# Reading a minibinder's interface with a DUF4783 protein

A lone methionine lies among the tyrosines and threonines of this site, formed mostly by strands of a DUF4783 domain-containing protein from the Bacteroidota/Chlorobiota group. Every structure and change in binding below comes from computation, not laboratory measurement.

Target: MKTIHKSIILFGLLSLLAGAQISNFSSGGRKQAKNPDPITAFKEIESGIKHADPAGFSKYLSENSYLSLPNGVTGYFSSNQSFYILKDFFKTFIPVTFSFTIPAGSKETVATGALVFESKGKRENATVYIALTYEGTTWRITQFMVN

Starting binder: EKDLIPLEPFRIFMRERKGKEGKNLTRREIYRELKQKYNLSDKNTREIAKMASEFLRALRLQQARQ

Co-folded model of the target and the binder:
Amino acid sequence: MKTIHKSIILFGLLSLLAGAQISNFSSGGRKQAKNPDPITAFKEIESGIKHADPAGFSKYLSENSYLSLPNGVTGYFSSNQSFYILKDFFKTFIPVTFSFTIPAGSKETVATGALVFESKGKRENATVYIALTYEGTTWRITQFMVN
Amino acid sequence: EKDLIPLEPFRIFMRERKGKEGKNLTRREIYRELKQKYNLSDKNTREIAKMASEFLRALRLQQARQ
């Protein structure tokens, strides 16, 4: 069944983008308003990666997240798609160690971390790249890359 | 309607930069490199260069603290 092609995924993503585009004006109209510190989100993501458990950060998955993984998965995905993609990814690319390398006091909305994972009985290194965007009332992962 | 930005060039660019994080590239230099290498629209090239610049800055700041 090849009806699950990129145009179906694109259609769902486009609908969500239109809605998100309209709701983002509030930040532009109130320059004094500030987003909460993203550090809690990064710490929960860090823990989820350390434990091979995307349930630990699934509440941060965006309805339009860019994922790029060494198993060949690349593209834009809904939060539900991203969850199962990452769950499957961690079954075969088993984290051994992981930590973000950006200090906890940082206000940055992007972070990188050093990942050691096991795949096919061999340990390998990668860098994890996470970008957060504040959407509505919570931080959302908009890029999740393992390179 | 907004087109999705093809981010495979960004992934390749960051992979090729692995181990070279000490070299400080400006967003303009990244833009030029991407534009030469890929057939992307000017808008898409700008967005990818922005993302790459942000992540390279994060990596460079990390290294400077060590």

Substitutions are always in the 66-residue binder, and each design is compared with the incumbent, the best design so far.

## 1. Ala58Met

Is Ala58Met likely to gain or lose affinity? It is predicted to lose affinity. Ala58, in helix 3, only grazes the target's Val110, and the variant cannot be placed reliably. A longer side chain may not fit here. The incumbent stays.

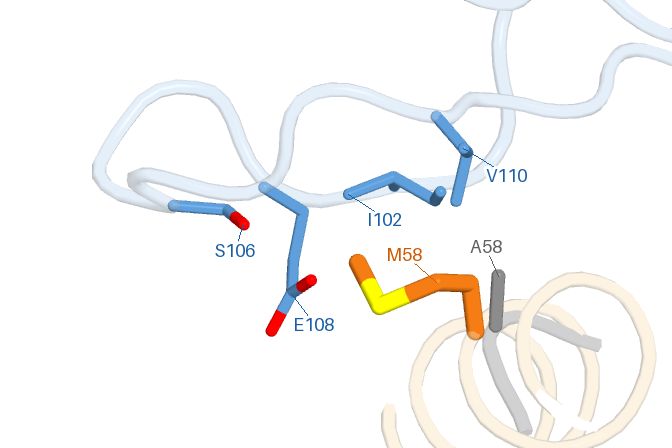
Ala58Met overlaid on the earlier pose near target Glu108 and Val110, with the old side chain gray, the new orange and target residues blue. Only one of the repeated predictions is pictured each time, with dashes for its possible hydrogen bonds; the text goes by what most predictions agree on, which may be fewer bonds.

## 2. Met14Leu

Does Met14Leu gain or lose affinity? It is modelled as losing it. Met14, in helix 1, rests against the target's Tyr129, whereas the leucine variant has no dependable binding mode. Leucine is also hydrophobic, so methionine's reach or flexibility may matter. Met14 remains.

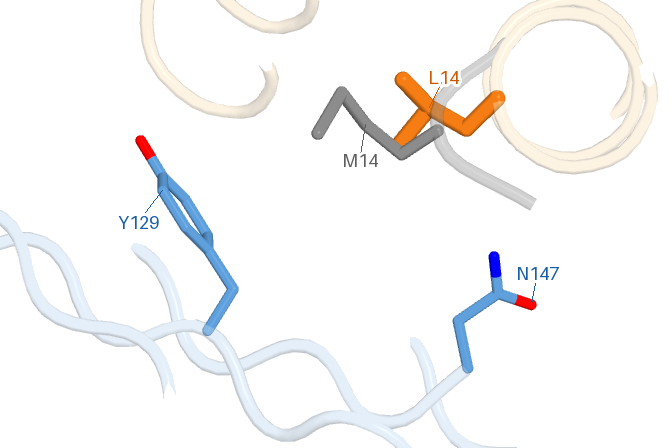
Met14Leu beside target Tyr129 and Asn147.

## 3. Arg65Gln

If we swap in Arg65Gln, does the binder hold on differently? Yes, its predicted hold weakens. Arg65, late in helix 3, lies against the target's Pro103. Glutamine is shorter and uncharged, but the variant's placement is too uncertain to show which difference counts. Arginine is kept.

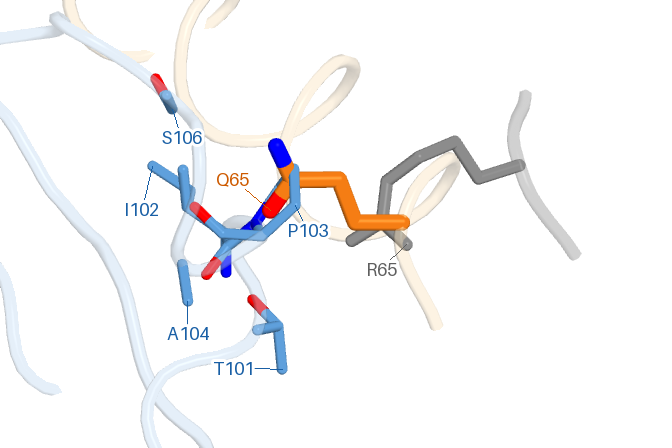
Arg65Gln overlaid on the earlier pose near target Thr101 and Pro103.

## 4. Leu7Met and Glu54Lys

True or false: Leu7Met with Glu54Lys favors binding. True, with a large predicted gain. In helix 1, Met7 keeps leucine's packing against target Tyr66 and Tyr76, though the backbone hydrogen bond to Tyr66 disappears. In helix 3, Lys54 settles against target Val110, which glutamate only brushed.

The binder shifts, its Gln62 bonding to the target's Gly113 backbone and its Arg57 losing a salt bridge to target Glu108. Flexible methionine may suit the tyrosines, and lysine the nearby acid, but neither can be credited alone. Both enter the incumbent.

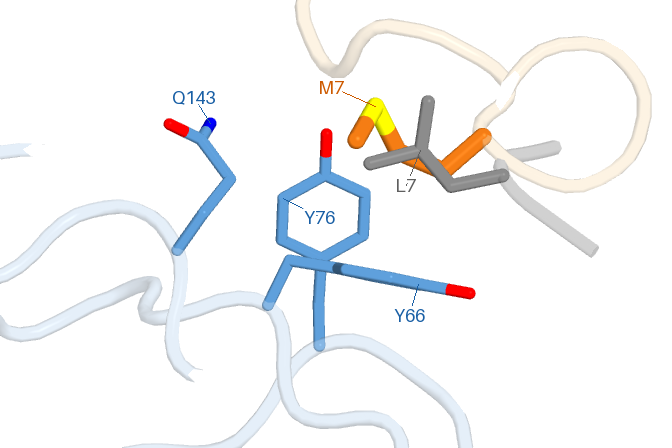
Leu7Met beside target Tyr66, Tyr76 and Gln143.

## 5. Ala58Asn and Gln62Val

Assess the likely effect of Ala58Asn with Gln62Val. Predicted affinity falls sharply. In helix 3, Asn58 adds hydrogen bonds to target Thr101 and Thr112. Val62, however, loses glutamine's bonds to target Thr112 and Gly113, touching only Thr101. Valine's side chain cannot hydrogen-bond, and the new bonds evidently do not compensate, although either substitution could be responsible. Neither is kept.

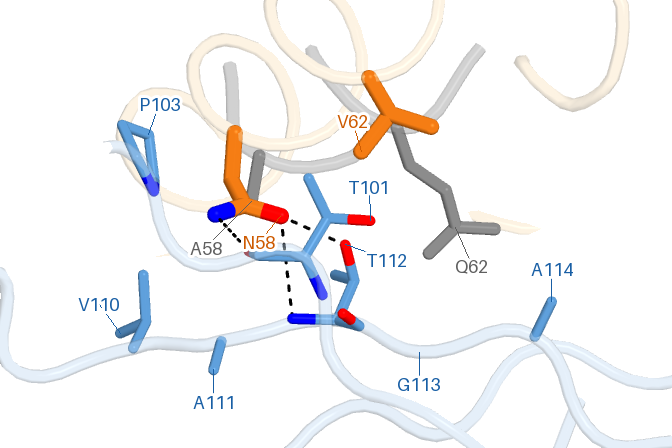
Gln62Val and Ala58Asn beside target Thr101, Thr112 and Gly113.

## 6. Ile5Leu, Phe10Leu and Glu21Lys

Do Ile5Leu, Phe10Leu and Glu21Lys together gain or lose affinity? They gain it in the prediction. Loop residue 5 keeps its backbone hydrogen bond to target Tyr76, Leu10 in helix 1 meets target Met145 as phenylalanine did, and loop residue 21 makes no lasting contact either way.

Elsewhere, the binder's Phe55 reaches target Met145 and its Ala58 backbone bonds to target Thr112. The benefit may therefore be indirect, and cannot be assigned to one substitution. All three carry forward.

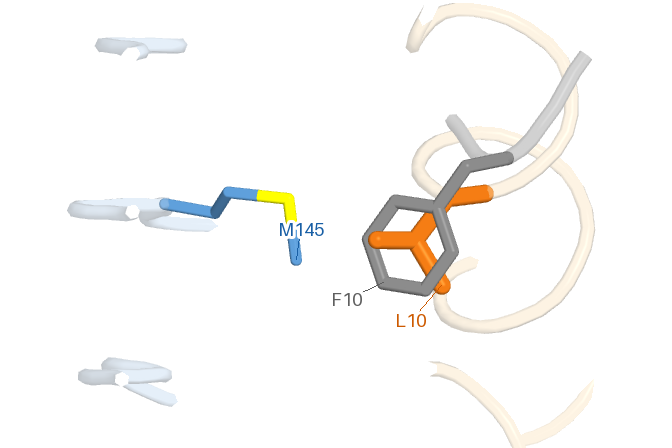
Phe10Leu beside target Met145.

## 7. Leu59His

Does swapping in Leu59His change the binder's hold? Yes, the modelled hold is much weaker. Both residues, in helix 3, merely skim target Thr112, Thr127 and Tyr129, while the binder's Gln62 loses its packing against Thr112. These small changes hardly explain so large a loss. Leucine stays.

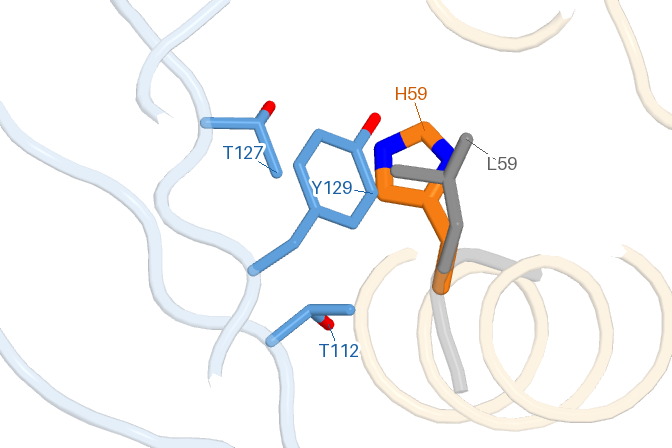
Leu59His beside target Thr112, Thr127 and Tyr129, with the old binder overlaid on the new pose.

## 8. Leu4Glu and Gln62Arg

True or false: Leu4Glu with Gln62Arg favors binding. False; the pair is predicted to disfavor it strongly. Loop residue 4 still touches target Tyr76. Arg62 bonds to target Thr127 but abandons glutamine's contacts with Thr112, Gly113 and Ala114, and the binder's Phe55 leaves target Met145. Arginine may be too long to nestle against that strand, though the new charge at position 4 could also contribute. The incumbent stands.

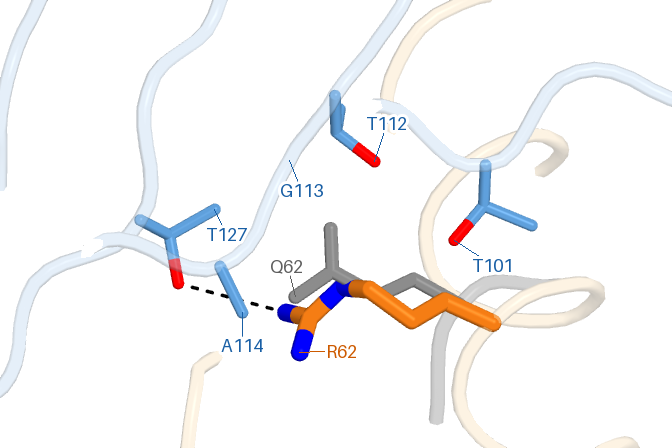
Gln62Arg beside target Thr112, Gly113, Ala114 and Thr127.

## 9. Leu4Lys and Lys54Ala

Is Leu4Lys with Lys54Ala likely to raise or lower affinity? The computed affinity drops. Lys4 still meets target Tyr76 and Ala54 still meets target Val110. The binder's Met14 gains contacts with target Met145 and Asn147, but its Phe55 loses Val110, Ile130 and Ala131. Either a charge beside the tyrosine or the shortened side chain at 54 might be costly. Both are dropped.

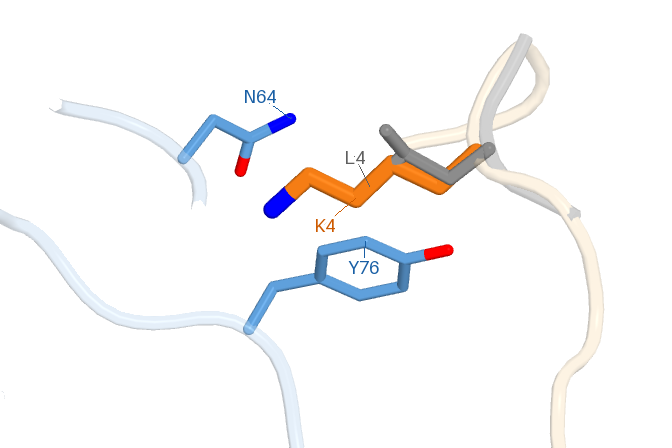
Leu4Lys beside target Asn64 and Tyr76, with the old binder overlaid on the new pose.

## 10. Met51Ile

Does Met51Ile gain or lose affinity? It gains predicted affinity. This helix 3 position trades contact with the target's polar Gln143 for contact with its Tyr129. A compact, branched hydrocarbon plausibly finds a better partner in the aromatic ring. Ile51 joins the incumbent.

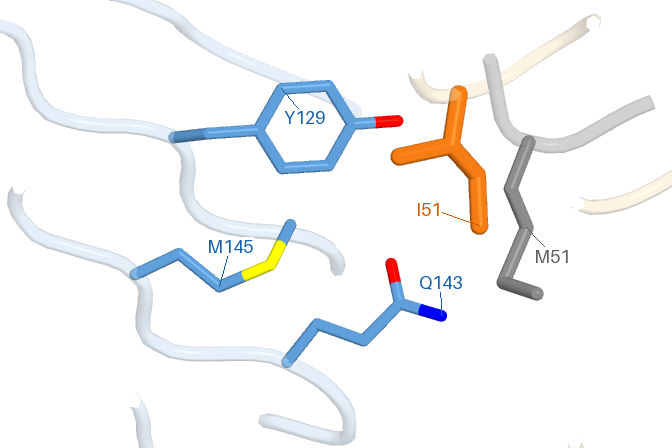
Met51Ile beside target Tyr129, Gln143 and Met145.

## 11. Phe55Ile

With Phe55Ile swapped in, does the binder grip differently? Yes, its predicted grip loosens greatly. Phe55, in helix 3, spans target Thr127, Tyr129, Met145 and Asn147. Isoleucine keeps only Tyr129, and the binder shifts. Hydrophobicity alone seems insufficient without the ring's broad, flat surface. Phenylalanine remains.

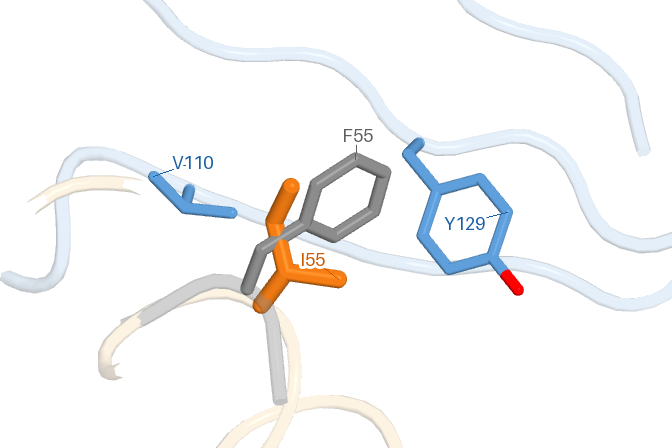
Phe55Ile beside target Val110 and Tyr129, with the old binder overlaid on the new pose.

## 12. Leu4Val and Phe55Val

True or false: Leu4Val with Phe55Val favors binding. False, with a large computed loss. Val4 preserves the contact with target Tyr76, but Val55 reaches only target Tyr129 and the binder moves again. The resemblance to Phe55Ile suggests that losing the ring is enough to explain this, leaving Val4's effect unknown. Neither is adopted.

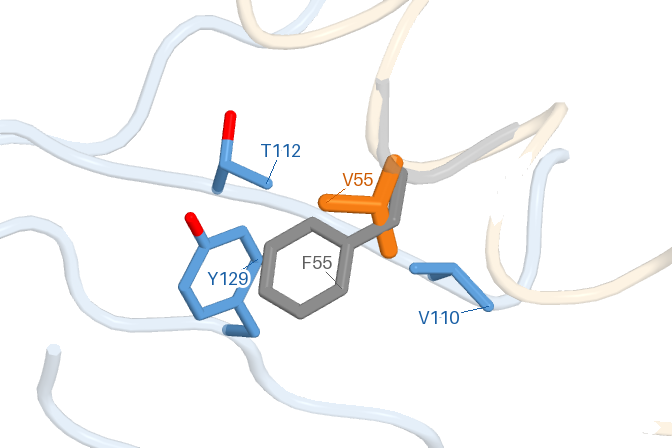
Phe55Val beside target Val110, Thr112 and Tyr129, with the old binder overlaid on the new pose.

## 13. Lys54Arg

Assess whether Lys54Arg is likely to gain or lose affinity. Likely neither; predicted affinity holds about level. Arginine retains lysine's packing against target Val110 and Tyr129 and adds a salt bridge to Glu108. Pairing charges means giving up their contacts with water, which may cancel the benefit. The incumbent keeps lysine.

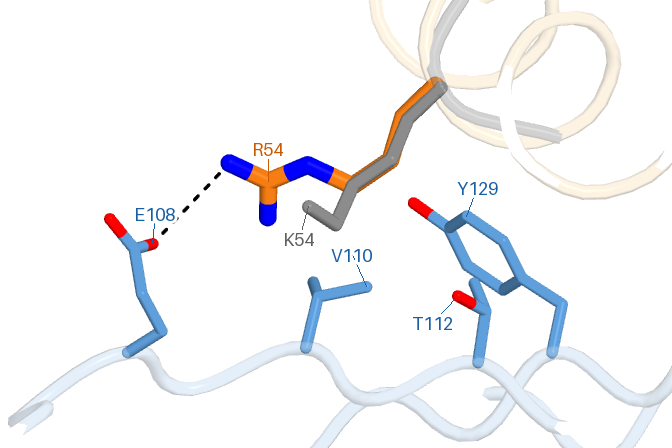
Lys54Arg beside target Glu108, Val110 and Tyr129.

## 14. Ala58Ile and Leu59Phe

Do Ala58Ile and Leu59Phe together gain or lose affinity? They are expected to lose it. Ile58 extends alanine's contact with target Thr112 to Thr101, Pro103 and Ala111. Phe59 presses against target Thr127 and Tyr129, where leucine only grazed Thr127. Yet the binder shifts, and its Lys18 leaves target Asn147. Added bulk at either position may push helix 3 out of its preferred seat. Both are discarded.

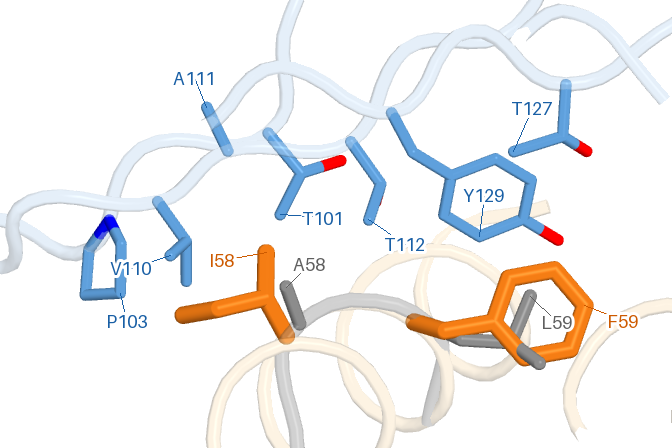
Ala58Ile and Leu59Phe beside target Pro103, Thr112, Thr127 and Tyr129, with the old binder overlaid on the new pose.

## 15. Phe55Tyr

If Phe55Tyr goes in, does the hold change? Yes, it weakens in the model, though less than with isoleucine. Tyrosine keeps target Tyr129 and picks up Thr112, but loses Thr127, Met145 and Asn147. Its hydroxyl may stop the ring from sitting where phenylalanine does. The incumbent is unchanged.

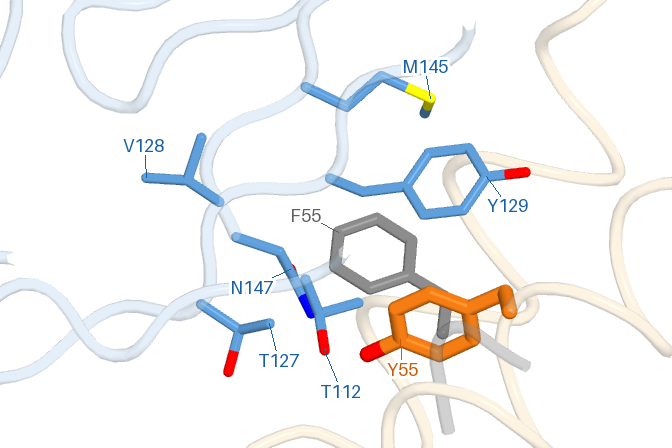
Phe55Tyr beside target Thr112, Thr127, Tyr129, Met145 and Asn147.

## 16. Met14Gln

True or false: Met14Gln favors binding. False; predicted binding suffers badly. In the incumbent, Met14 bonds through its backbone to target Asn147. Glutamine could do likewise, so that bond does not explain why the variant lacks a reliable placement. With leucine also losing, this position seems to prefer a side chain both unbranched and nonpolar. Methionine stays.

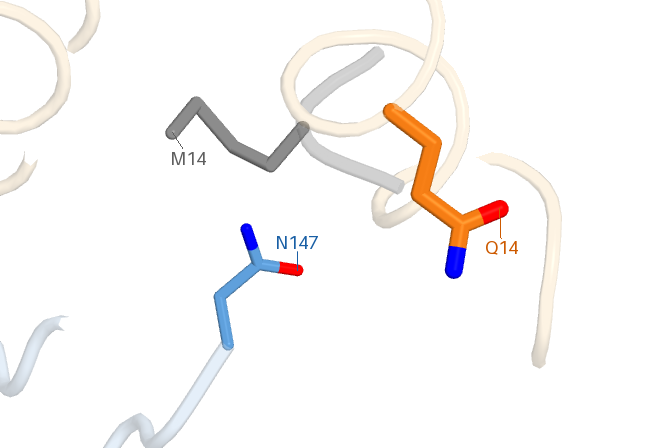
Met14Gln overlaid on the earlier pose near target Asn147.

## 17. Phe55Asn and Gln66Leu

Is Phe55Asn with Gln66Leu likely to gain or lose affinity? A large loss is predicted, and no trustworthy complex emerges. The binder's terminal Gln66 only brushes target Asn125, whereas small, polar asparagine replaces the ring that spans target Thr127, Tyr129, Met145 and Asn147. Earlier designs make position 55 the likelier cause, though it is not isolated here. Neither substitution is kept.

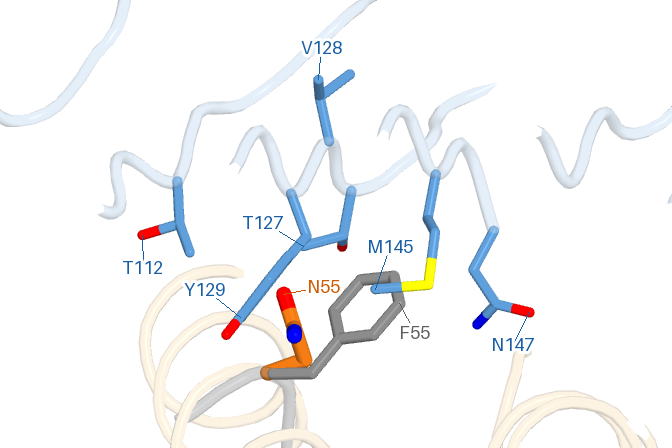
Phe55Asn overlaid on the earlier pose near target Thr127, Tyr129, Met145 and Asn147.

## What this target wants

The best is design 10, carrying Ile5Leu, Leu7Met, Phe10Leu, Glu21Lys, Met51Ile and Glu54Lys. Its interface is modelled confidently, and its predicted binding is far better than the starting binder's.

Final binder: EKDLLPMEPLRIFMRERKGKKGKNLTRREIYRELKQKYNLSDKNTREIAKIASKFLRALRLQQARQ

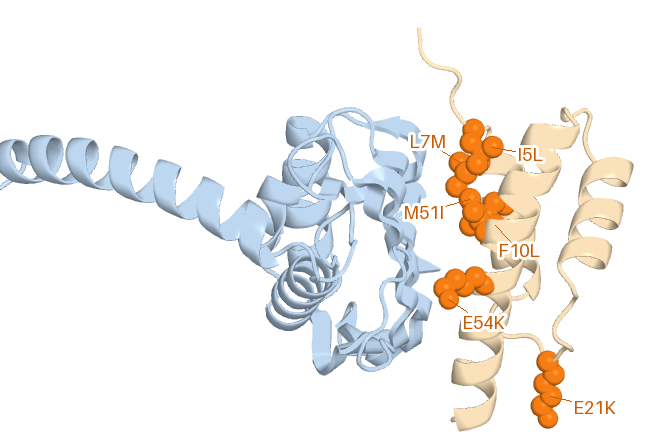
The final complex, with the target pale blue, the binder pale orange and side chains that differ from the start as orange spheres.

The predictions favor nonpolar packing around the target's Tyr129 and Met145. Binder position 55 wants phenylalanine, supported by isoleucine at 51 and a long, positive lysine or arginine at 54. Helix 3 also does best with small alanine at 58, leucine at 59, arginine at 65 and glutamine at 62, which in the final model hydrogen-bonds to target Thr127 and the Ala126 backbone.

At the binder's other end, Leu4 and the backbone of Leu5 engage target Tyr76, Met7 covers Tyr66, Tyr76, Gln143 and Met145, and Leu10 also meets Met145. Position 14 favors methionine. The evidence for positions 4, 5, 7, 10 and 62 comes only from combined substitutions.

The predictions argue against replacing Phe55 or Met14, enlarging Ala58, putting a ring at 59 or trading away Gln62. Extra contacts, even a salt bridge, do not by themselves promise better predicted binding.